User: The site on MopA, a bacterial molybdenum-pterin-binding protein, mixes exposed aromatic rings with acidic and basic side chains. How can a nanobody cover the greasy parts while accommodating the charges?

The target is: MDLQPQQVLRLRIPLEDFIAMGPGKATLLEAILETGSISAAGRRLGMSYRKAWQLVDQMNHCFTSPVVTAMTGGVGGGGARVTELGLEALRQYRALETRAWEAIQPGLGAFSRLLQQP

The starting nanobody is: QVQLQESGGGLVQPGGSLRLSCAASGRISSSYEMSWFRQAPGKEREFVAVALRSFGSTFYADSVQGRFTVSRDDAKNTVYLQMNSLKPEDTAVYYCAISRLTDDGEEILYWGQGTQVTVSS

Co-folded model of the target and the binder:
């Protein structure tokens, strides 16, 4: 079975009424790493700048320090950087996702036998 | 249950100003945001502005950037929209909304009843 974790698992780490980390936020952090910009990351992921920025704000609220900061040079700024904490959060999240996937993968075959066949 | 009440709409000349208020009854989760939308005659409802609860950051639709200012008073569960340099194109029913943005997308949980803003010469 060639399923990927993201096709099956929606692992979410809650904090109070927020989702501190989840598949969408992890992917957004990766896109910010790759593009250096919240705006560009949002465009790559098909979300508006406002929504991408709100997700970043939520994460920065949930963690002990910001996971994304502005890259400011004063002049024309607007870039963004994933912080050291943000990178560690992303690493730990992906590790948790992998462990969860490994734990459930053997059972997916049995469950699939209950499903309607094409 | 949360109820939203907008106020402050009215008739104003081009170039004029209005200040809208929206008060929410009941407790609002810290993960929810209060925002402004509007619907012009014959058009779909569109986003106008939001003041993010936890960080003080603000966002505006391009059409109102630089003319409108959104703010909030968390102690009163109230959001405000100061509208300056009003244009006939700003004529619409203005709605307050409470939404939740999660990893899975945005959901509008509650809409206000709306307040009419008319800009005409």
């Amino acid at each position: 079975m060639d399923l990927q974790p993201q096709q099956v698992l929606r692992l979410r780490i809650p904090l109070e009424d927020f989702i501190a980390m989840g598949p969408g936020k992890a992917t957004l952090l990766e896109a910010i790493l790759e593009t250096g910009s919240i705006s560009a990351a949002g465009r790559r992921l098909g979300m508006s700048y406002r929504k991408a920025w709100q997700l970043v704000d939520q994460m920065n609220h949930c963690f002990t320090s910001p996971v994304v900061t502005a890259m400011t040079g004063g002049v024309g700024g607007g870039g963004a950087r994933v912080t050291e904490l943000g990178l560690e959060a992303l690493r730990q999240y992906r590790a948790l996702e992998t462990r969860a996937w490994e734990a459930i993968q053997p059972g997916l075959g049995a469950f699939s036998r209950l499903l309607q066949q094409p | 249950q949360v109820q939203l009440q907008e106020s402050g709409g009215g008739l104003v000349q081009p170039g004029g100003s209005l200040r809208l208020s929206c008060a929410a009854s009941g407790r609002i989760s810290s993960s929810y945001e209060m925002s402004w939308f509007r619907q012009a005659p014959g058009k779909e409802r569109e986003f106008v502005a939001v003041a993010l609860r936890s960080f003080g950051s603000t966002f505006y639709a391009d059409s109102v950037q630089g003319r409108f200012t959104v703010s909030r008073d968390d102690a009163k569960n109230t959001v405000y929209l100061q509208m300056n340099s009003l244009k006939p194109e700003d004529t619409a029913v203005y709605y307050c909304a409470i939404s939740r943005l999660t990893d899975d997308g945005e959901e509008i949980l509650y809409w206000g009843q709306g307040t009419q803003v008319t800009v005409s010469s």

Expert: We can compare mutants with a baseline, the best design so far, which changes only when a mutant scores above it. All structures and outcomes here are computed predictions, with no assay behind them. Numbering runs sequentially along each chain and follows no antibody scheme. Mutations are always in the binder.

User: What do Leu52 to Ile and Ser57 to Ala do?

Expert: In CDR2, Leu52 lies against target Trp53, Gln54 and Asp57, and Ser57 touches the same tryptophan. The modelled interface deteriorates. No reliable pose emerges to explain why.

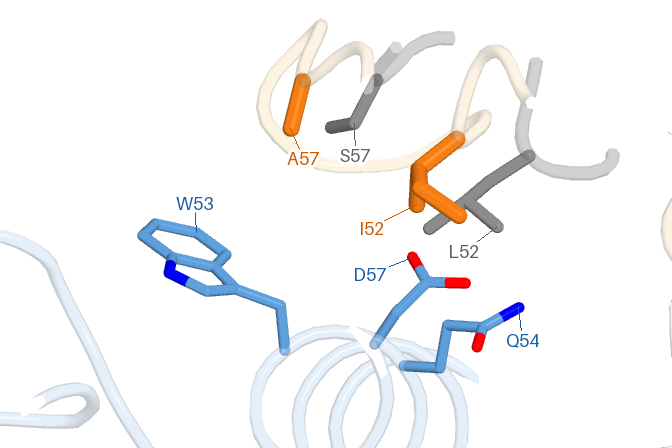
Leu52 to Ile and Ser57 to Ala beside target Trp53, Gln54 and Asp57, with old side chains gray, new ones orange and target residues blue. Only one of the repeated predictions is pictured each time, with dashes for its possible hydrogen bonds; some don't hold up in repeat predictions, and the text doesn't count them.

User: And Phe55 to Ile with Thr102 to Gln?

Expert: Phe55 in CDR2 contacts target Asp57 and Asn60, while Thr102 in CDR3 grazes target Leu55. This mutant scores below the baseline, and its placement is too uncertain to interpret.

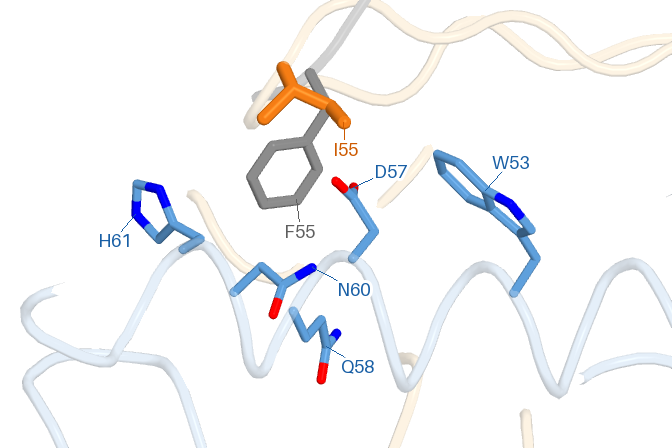
Phe55 to Ile near target Asp57 and Asn60.

User: Ser57 to Met with Phe59 to Asp?

Expert: Both CDR2 residues touch target Trp53, and Phe59 also meets Tyr49 and Arg50. The modelled interface deteriorates sharply. There is no dependable pose, but lost aromatic packing is a plausible cause.

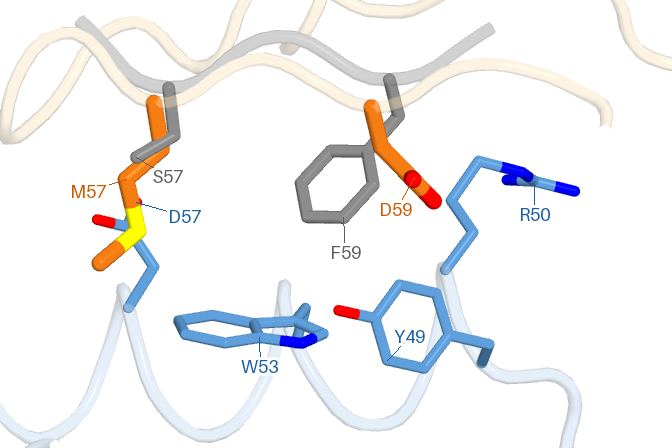
Ser57 to Met and Phe59 to Asp near target Tyr49, Arg50 and Trp53.

User: How about Leu52 to Met and Asp103 to Leu?

Expert: Leu52 sits against target Trp53, while Asp103 in CDR3 lies along target Gly22, Pro23 and Gly24, hydrogen-bonding to the Gly24 backbone. The pair scores far below the baseline. Its geometry is unresolved, and neither mutation can be singled out.

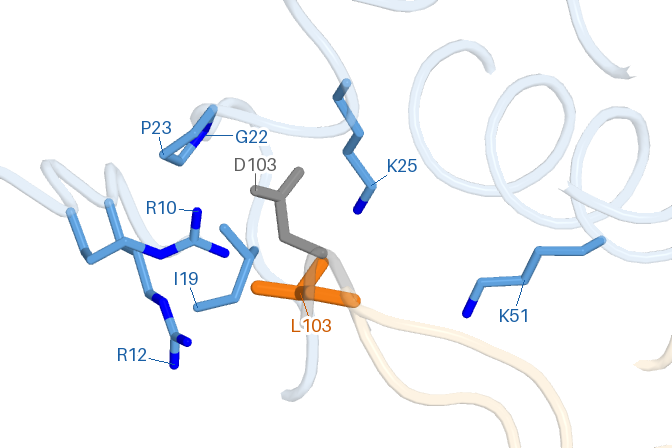
Asp103 to Leu near target Gly22 and Pro23.

User: Phe55 to Val with Phe59 to Ala?

Expert: Phe55 meets target Asp57 and Asn60, and Phe59 covers target Tyr49, Arg50 and Trp53. The modelled interface deteriorates greatly, with no settled pose. Removing both rings probably sacrifices buried surface.

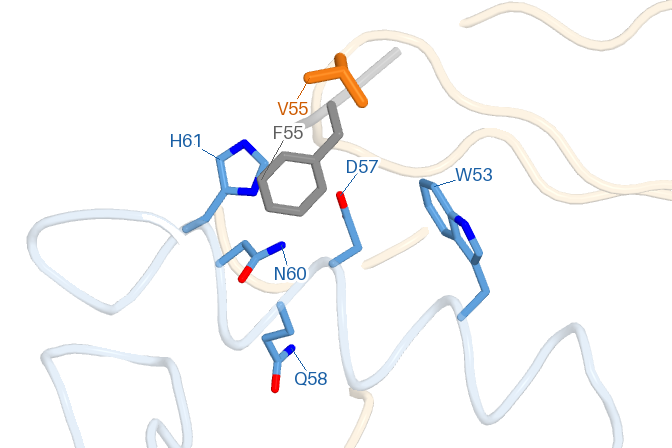
Phe55 to Val near target Asp57 and Asn60.

User: What about Ser29 to Ala and Glu106 to Leu?

Expert: Ser29 in CDR1 hydrogen-bonds to target Asp17. Glu106 in CDR3 forms a salt bridge with target Arg50 and touches Lys51. The mutant scores far below the baseline. It cannot be placed reliably, but neither new side chain could make those polar bonds.

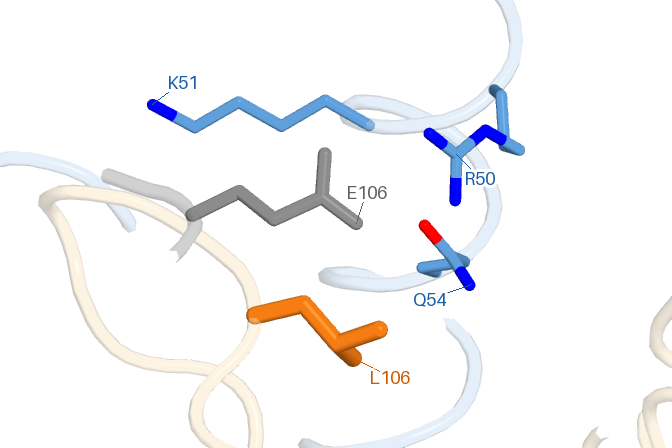
Glu106 to Leu near target Arg50 and Lys51.

User: Phe55 to Leu with Glu106 to Met?

Expert: These replace the ring beside target Asp57 and Asn60 and the acid paired with target Arg50. The modelled interface deteriorates steeply. Losing the salt bridge may contribute, though no trustworthy pose confirms it.

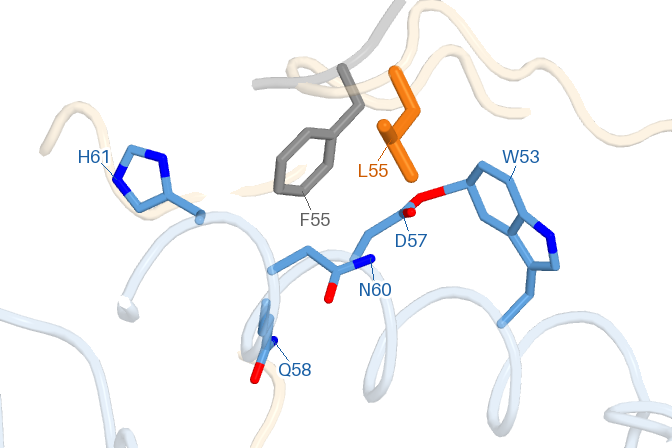
Phe55 to Leu, laid onto the earlier pose, near target Asp57 and Asn60.

User: And Ser31 to Ala with Leu101 to Met?

Expert: Ser31 in CDR1 touches target Phe18 and hydrogen-bonds to the Asp17 backbone. Leu101 in CDR3 rests on target Lys51, Gln54 and Leu55, its backbone bonding to Gln58. The modelled interface improves, making this the baseline.

The pose shifts. Ala31 meets target Phe18 and His61, and Met101 keeps the leucine's contacts while adding a backbone hydrogen bond to target Lys25. Binder Tyr32 replaces Ser29 in bonding to target Asp17. The gain may come from this overall reseating.

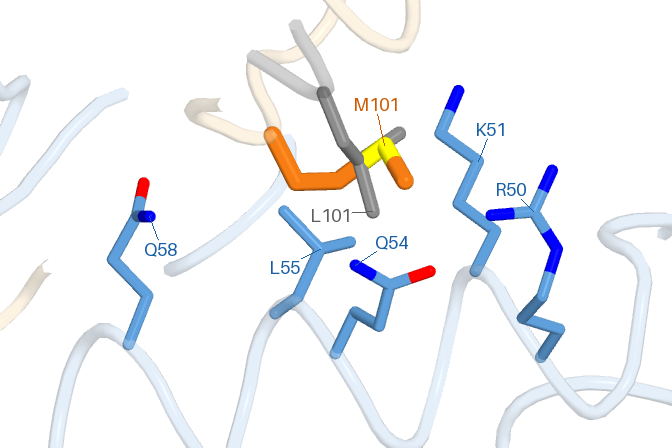
Leu101 to Met near target Lys51, Gln54 and Leu55.

User: Tyr32 to Leu with Arg53 to His?

Expert: Tyr32 in CDR1 bonds to target Asp17 and touches Phe18. Arg53 in CDR2 forms a salt bridge with target Asp57 and touches His61. This scores below the baseline. Both replacements keep the packing, so the lost Asp17 bond and salt bridge are the likely cost.

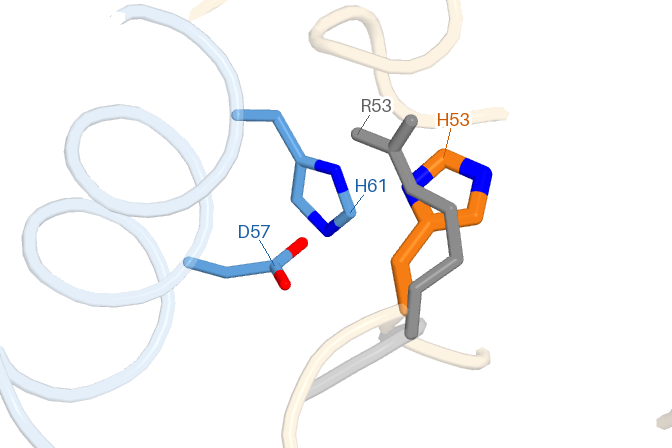
Arg53 to His near target Asp57 and His61.

User: What happens with Arg100 to Lys and Asp103 to Met?

Expert: In CDR3, Arg100 contacts target Asp17 and Phe18. Asp103 now pairs with target Arg10, touches Pro23 and bonds to Gly24 and Lys51. The mutant scores far above the baseline and replaces it.

Lys100 retains a hydrogen bond to the target Asp17 backbone. Met103 gives up the salt bridge but settles against target Gly24, Met47 and Leu55. That nonpolar packing may explain the gain, although neither mutation is isolated. Leucine here fared poorly, but with a different shape, partner mutation and baseline.

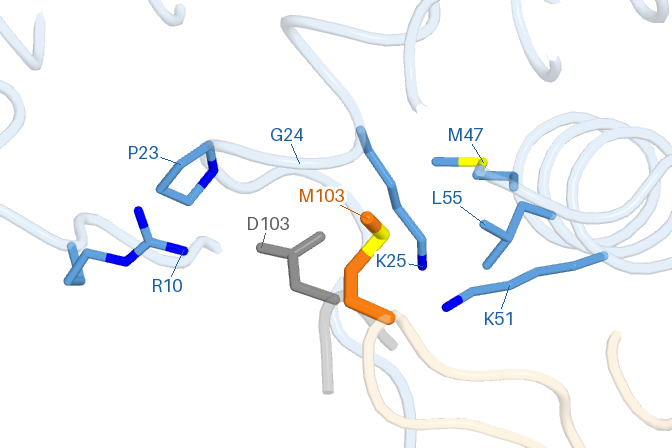
Asp103 to Met near target Gly24, Met47 and Leu55.

User: Phe59 to Arg with Gly105 to Trp?

Expert: Phe59 covers target Tyr49, Arg50 and Trp53, and Gly105 in CDR3 just brushes target Lys51. The modelled interface deteriorates severely. Without a credible pose, charge repulsion and crowding are only guesses.

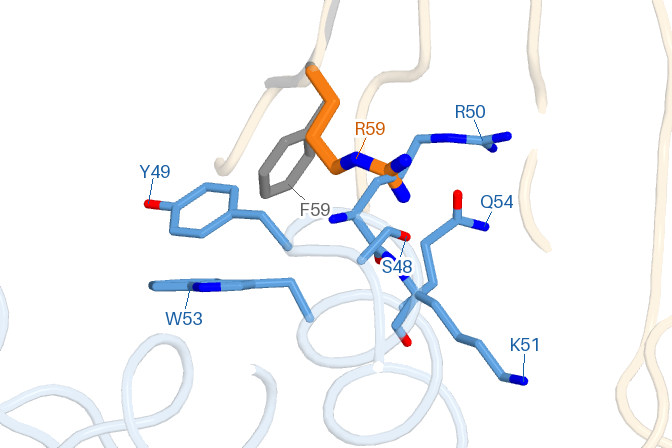
Phe59 to Arg, laid onto the earlier pose, near target Tyr49, Arg50 and Trp53.

User: And Leu52 to Phe with Phe59 to Thr?

Expert: Both original residues lean on target Trp53 and its neighbours. The result scores far below the baseline. Phe52 keeps the leucine's partners, but Thr59 reaches only target Arg50, suggesting that lost contact with Tyr49 and Trp53 matters.

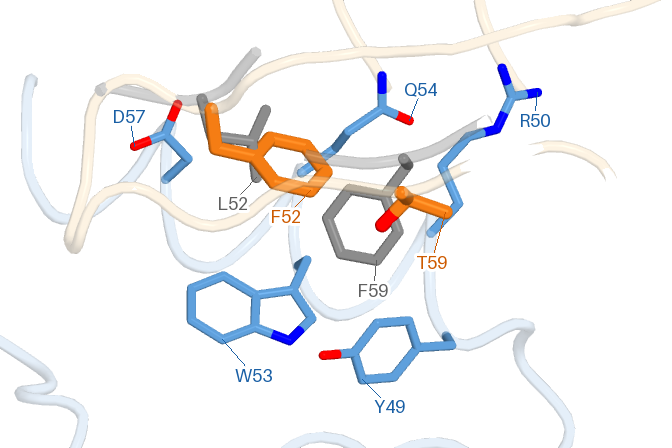
Leu52 to Phe and Phe59 to Thr near target Tyr49, Arg50 and Trp53.

User: Glu33 to Gln with Leu109 to Ala?

Expert: Glu33 in CDR1 sits near target Asp57, another negative charge, while Leu109 in CDR3 has no stable contact. The modelled interface improves, and both mutations join the baseline. Gln33 hydrogen-bonds to target Gln54 and Asp57, whereas Ala109 remains unengaged. Exchanging repulsion for hydrogen bonds is the likeliest explanation, though the pair is not separated.

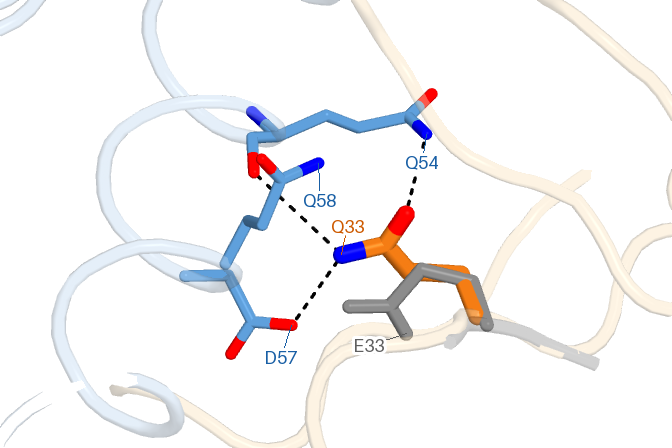
Glu33 to Gln near target Gln54 and Asp57.

User: How about Leu52 to Gly and Gly105 to Ser?

Expert: Leu52 spans target Trp53, Gln54 and Asp57, and Gly105 skims target Lys51. This mutant scores below the baseline. Gly52 hardly reaches the target, and Ser105 makes no lasting contact. Binder Val50 now touches target Trp53 and Gln54, perhaps compensating only partly.

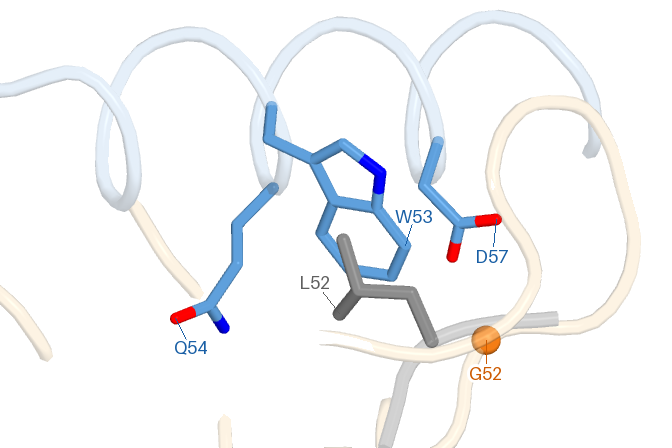
Leu52 to Gly near target Trp53, Gln54 and Asp57.

User: Tyr32 to Ile with Phe55 to Leu?

Expert: Tyr32 bonds to target Asp17, and Phe55 by now nestles among target Ile38, Trp53, Val56, Val68, Thr69 and Ala70. The modelled interface deteriorates. Ile32 touches target Phe18 and His61 but lacks the hydrogen bond. The new leucine meets target Trp53, Val56 and Asp57, and seems too small to fill the nonpolar patch.

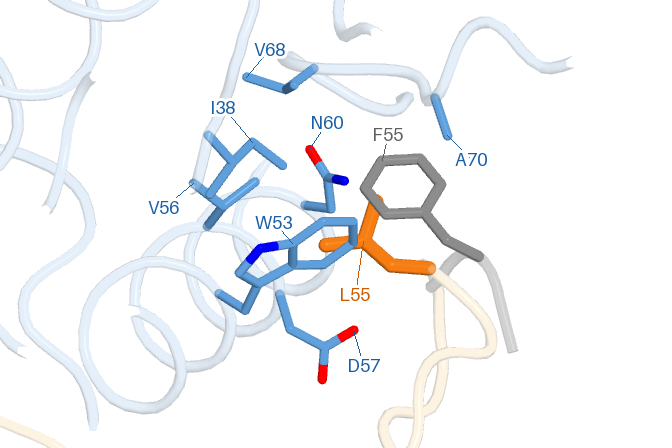
Phe55 to Leu near target Ile38, Trp53, Val56 and Val68.

User: And Met101 to Lys with Glu106 to Gln?

Expert: Met101 lies on target Lys51, Gln54 and Leu55, while Glu106 pairs with target Arg50. The combination scores far below the baseline. Lys101 sits near target Lys51 and Gln106 has no steady partner, so repulsion probably compounds the lost packing and salt bridge.

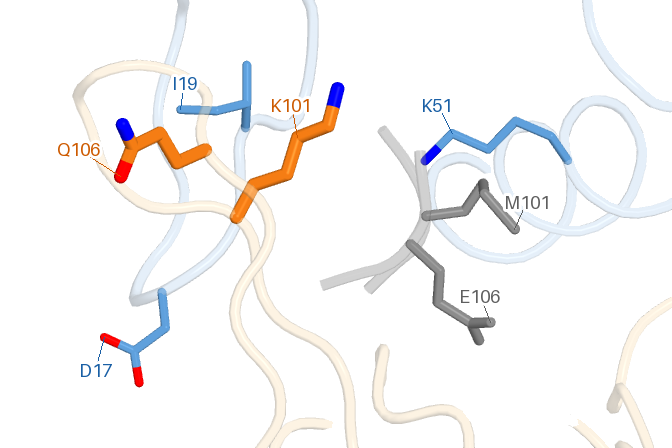
Met101 to Lys and Glu106 to Gln, with the old binder laid onto the new pose, and target Asp17, Ile19 and Lys51.

User: Leu52 to Lys with Ser57 to Leu?

Expert: Both touch target Trp53, with Leu52 also reaching Gln54 and Asp57. The modelled interface deteriorates sharply. Leu57 still meets the tryptophan, but Lys52 holds no consistent contact, perhaps because burying its charge is costly.

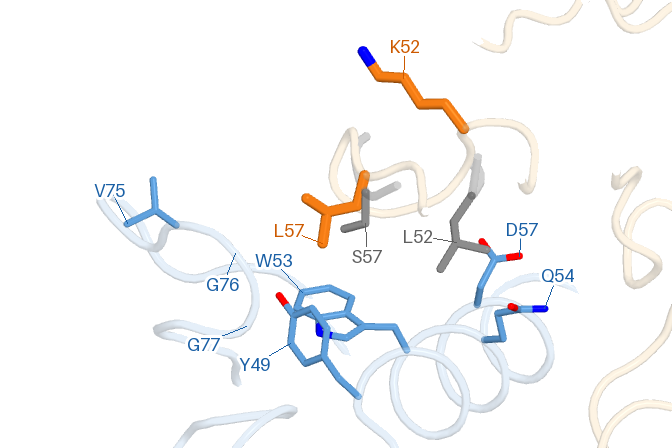
Leu52 to Lys and Ser57 to Leu near target Trp53, Gln54 and Asp57.

User: What about Phe59 to Ser and Glu106 to Asp?

Expert: Both engage target Arg50, and Phe59 also covers Tyr49 and Trp53. The mutant scores below the baseline. Asp106 preserves the salt bridge, while Ser59 touches only target Arg50, again pointing to lost aromatic packing.

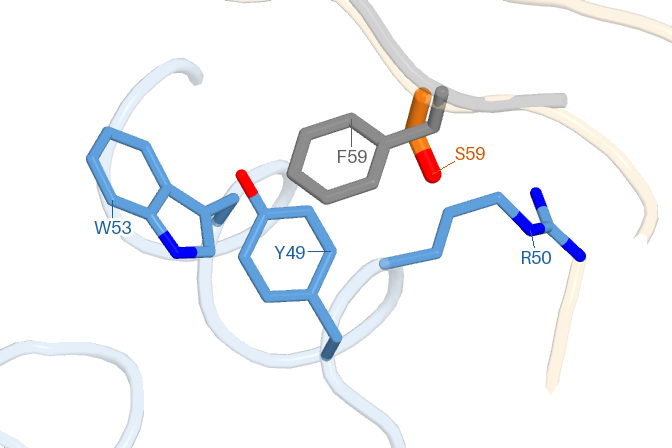
Phe59 to Ser near target Tyr49, Arg50 and Trp53.

User: Which design is best overall, and what does this target want?

Expert: The best carries Ser31 to Ala, Glu33 to Gln, Arg100 to Lys, Leu101 to Met, Asp103 to Met and Leu109 to Ala. It scores far above the start, with a confidently predicted interface.

Its sequence is: QVQLQESGGGLVQPGGSLRLSCAASGRISSAYQMSWFRQAPGKEREFVAVALRSFGSTFYADSVQGRFTVSRDDAKNTVYLQMNSLKPEDTAVYYCAISKMTMDGEEIAYWGQGTQVTVSS

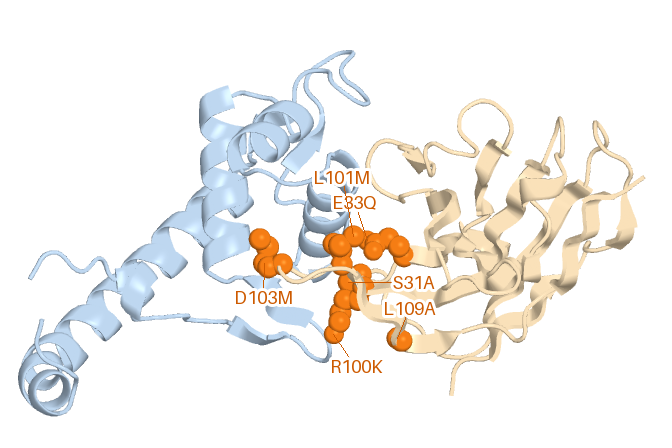
The whole final complex, with the target pale blue, the binder pale orange and mutated side chains as orange spheres.

The predictions favor hydrophobic cover around target Trp53, supplied by binder Leu52 and the rings of Phe55 and Phe59. They also favor flexible, nonpolar methionines at binder positions 101 and 103 beside target Leu55, and a small Ala31 against target Phe18.

The preferred polar contacts pair binder Tyr32 and Lys100 with target Asp17, a neutral Gln33 with target Gln54 and Asp57, and an acid at binder position 106 with target Arg50.

The models argue against shrinking the aromatic residues, replacing binder Leu52, neutralizing Glu106, or placing like charges beside target Lys51 or Asp57. Because the mutations come in pairs, each single-position preference remains an inference.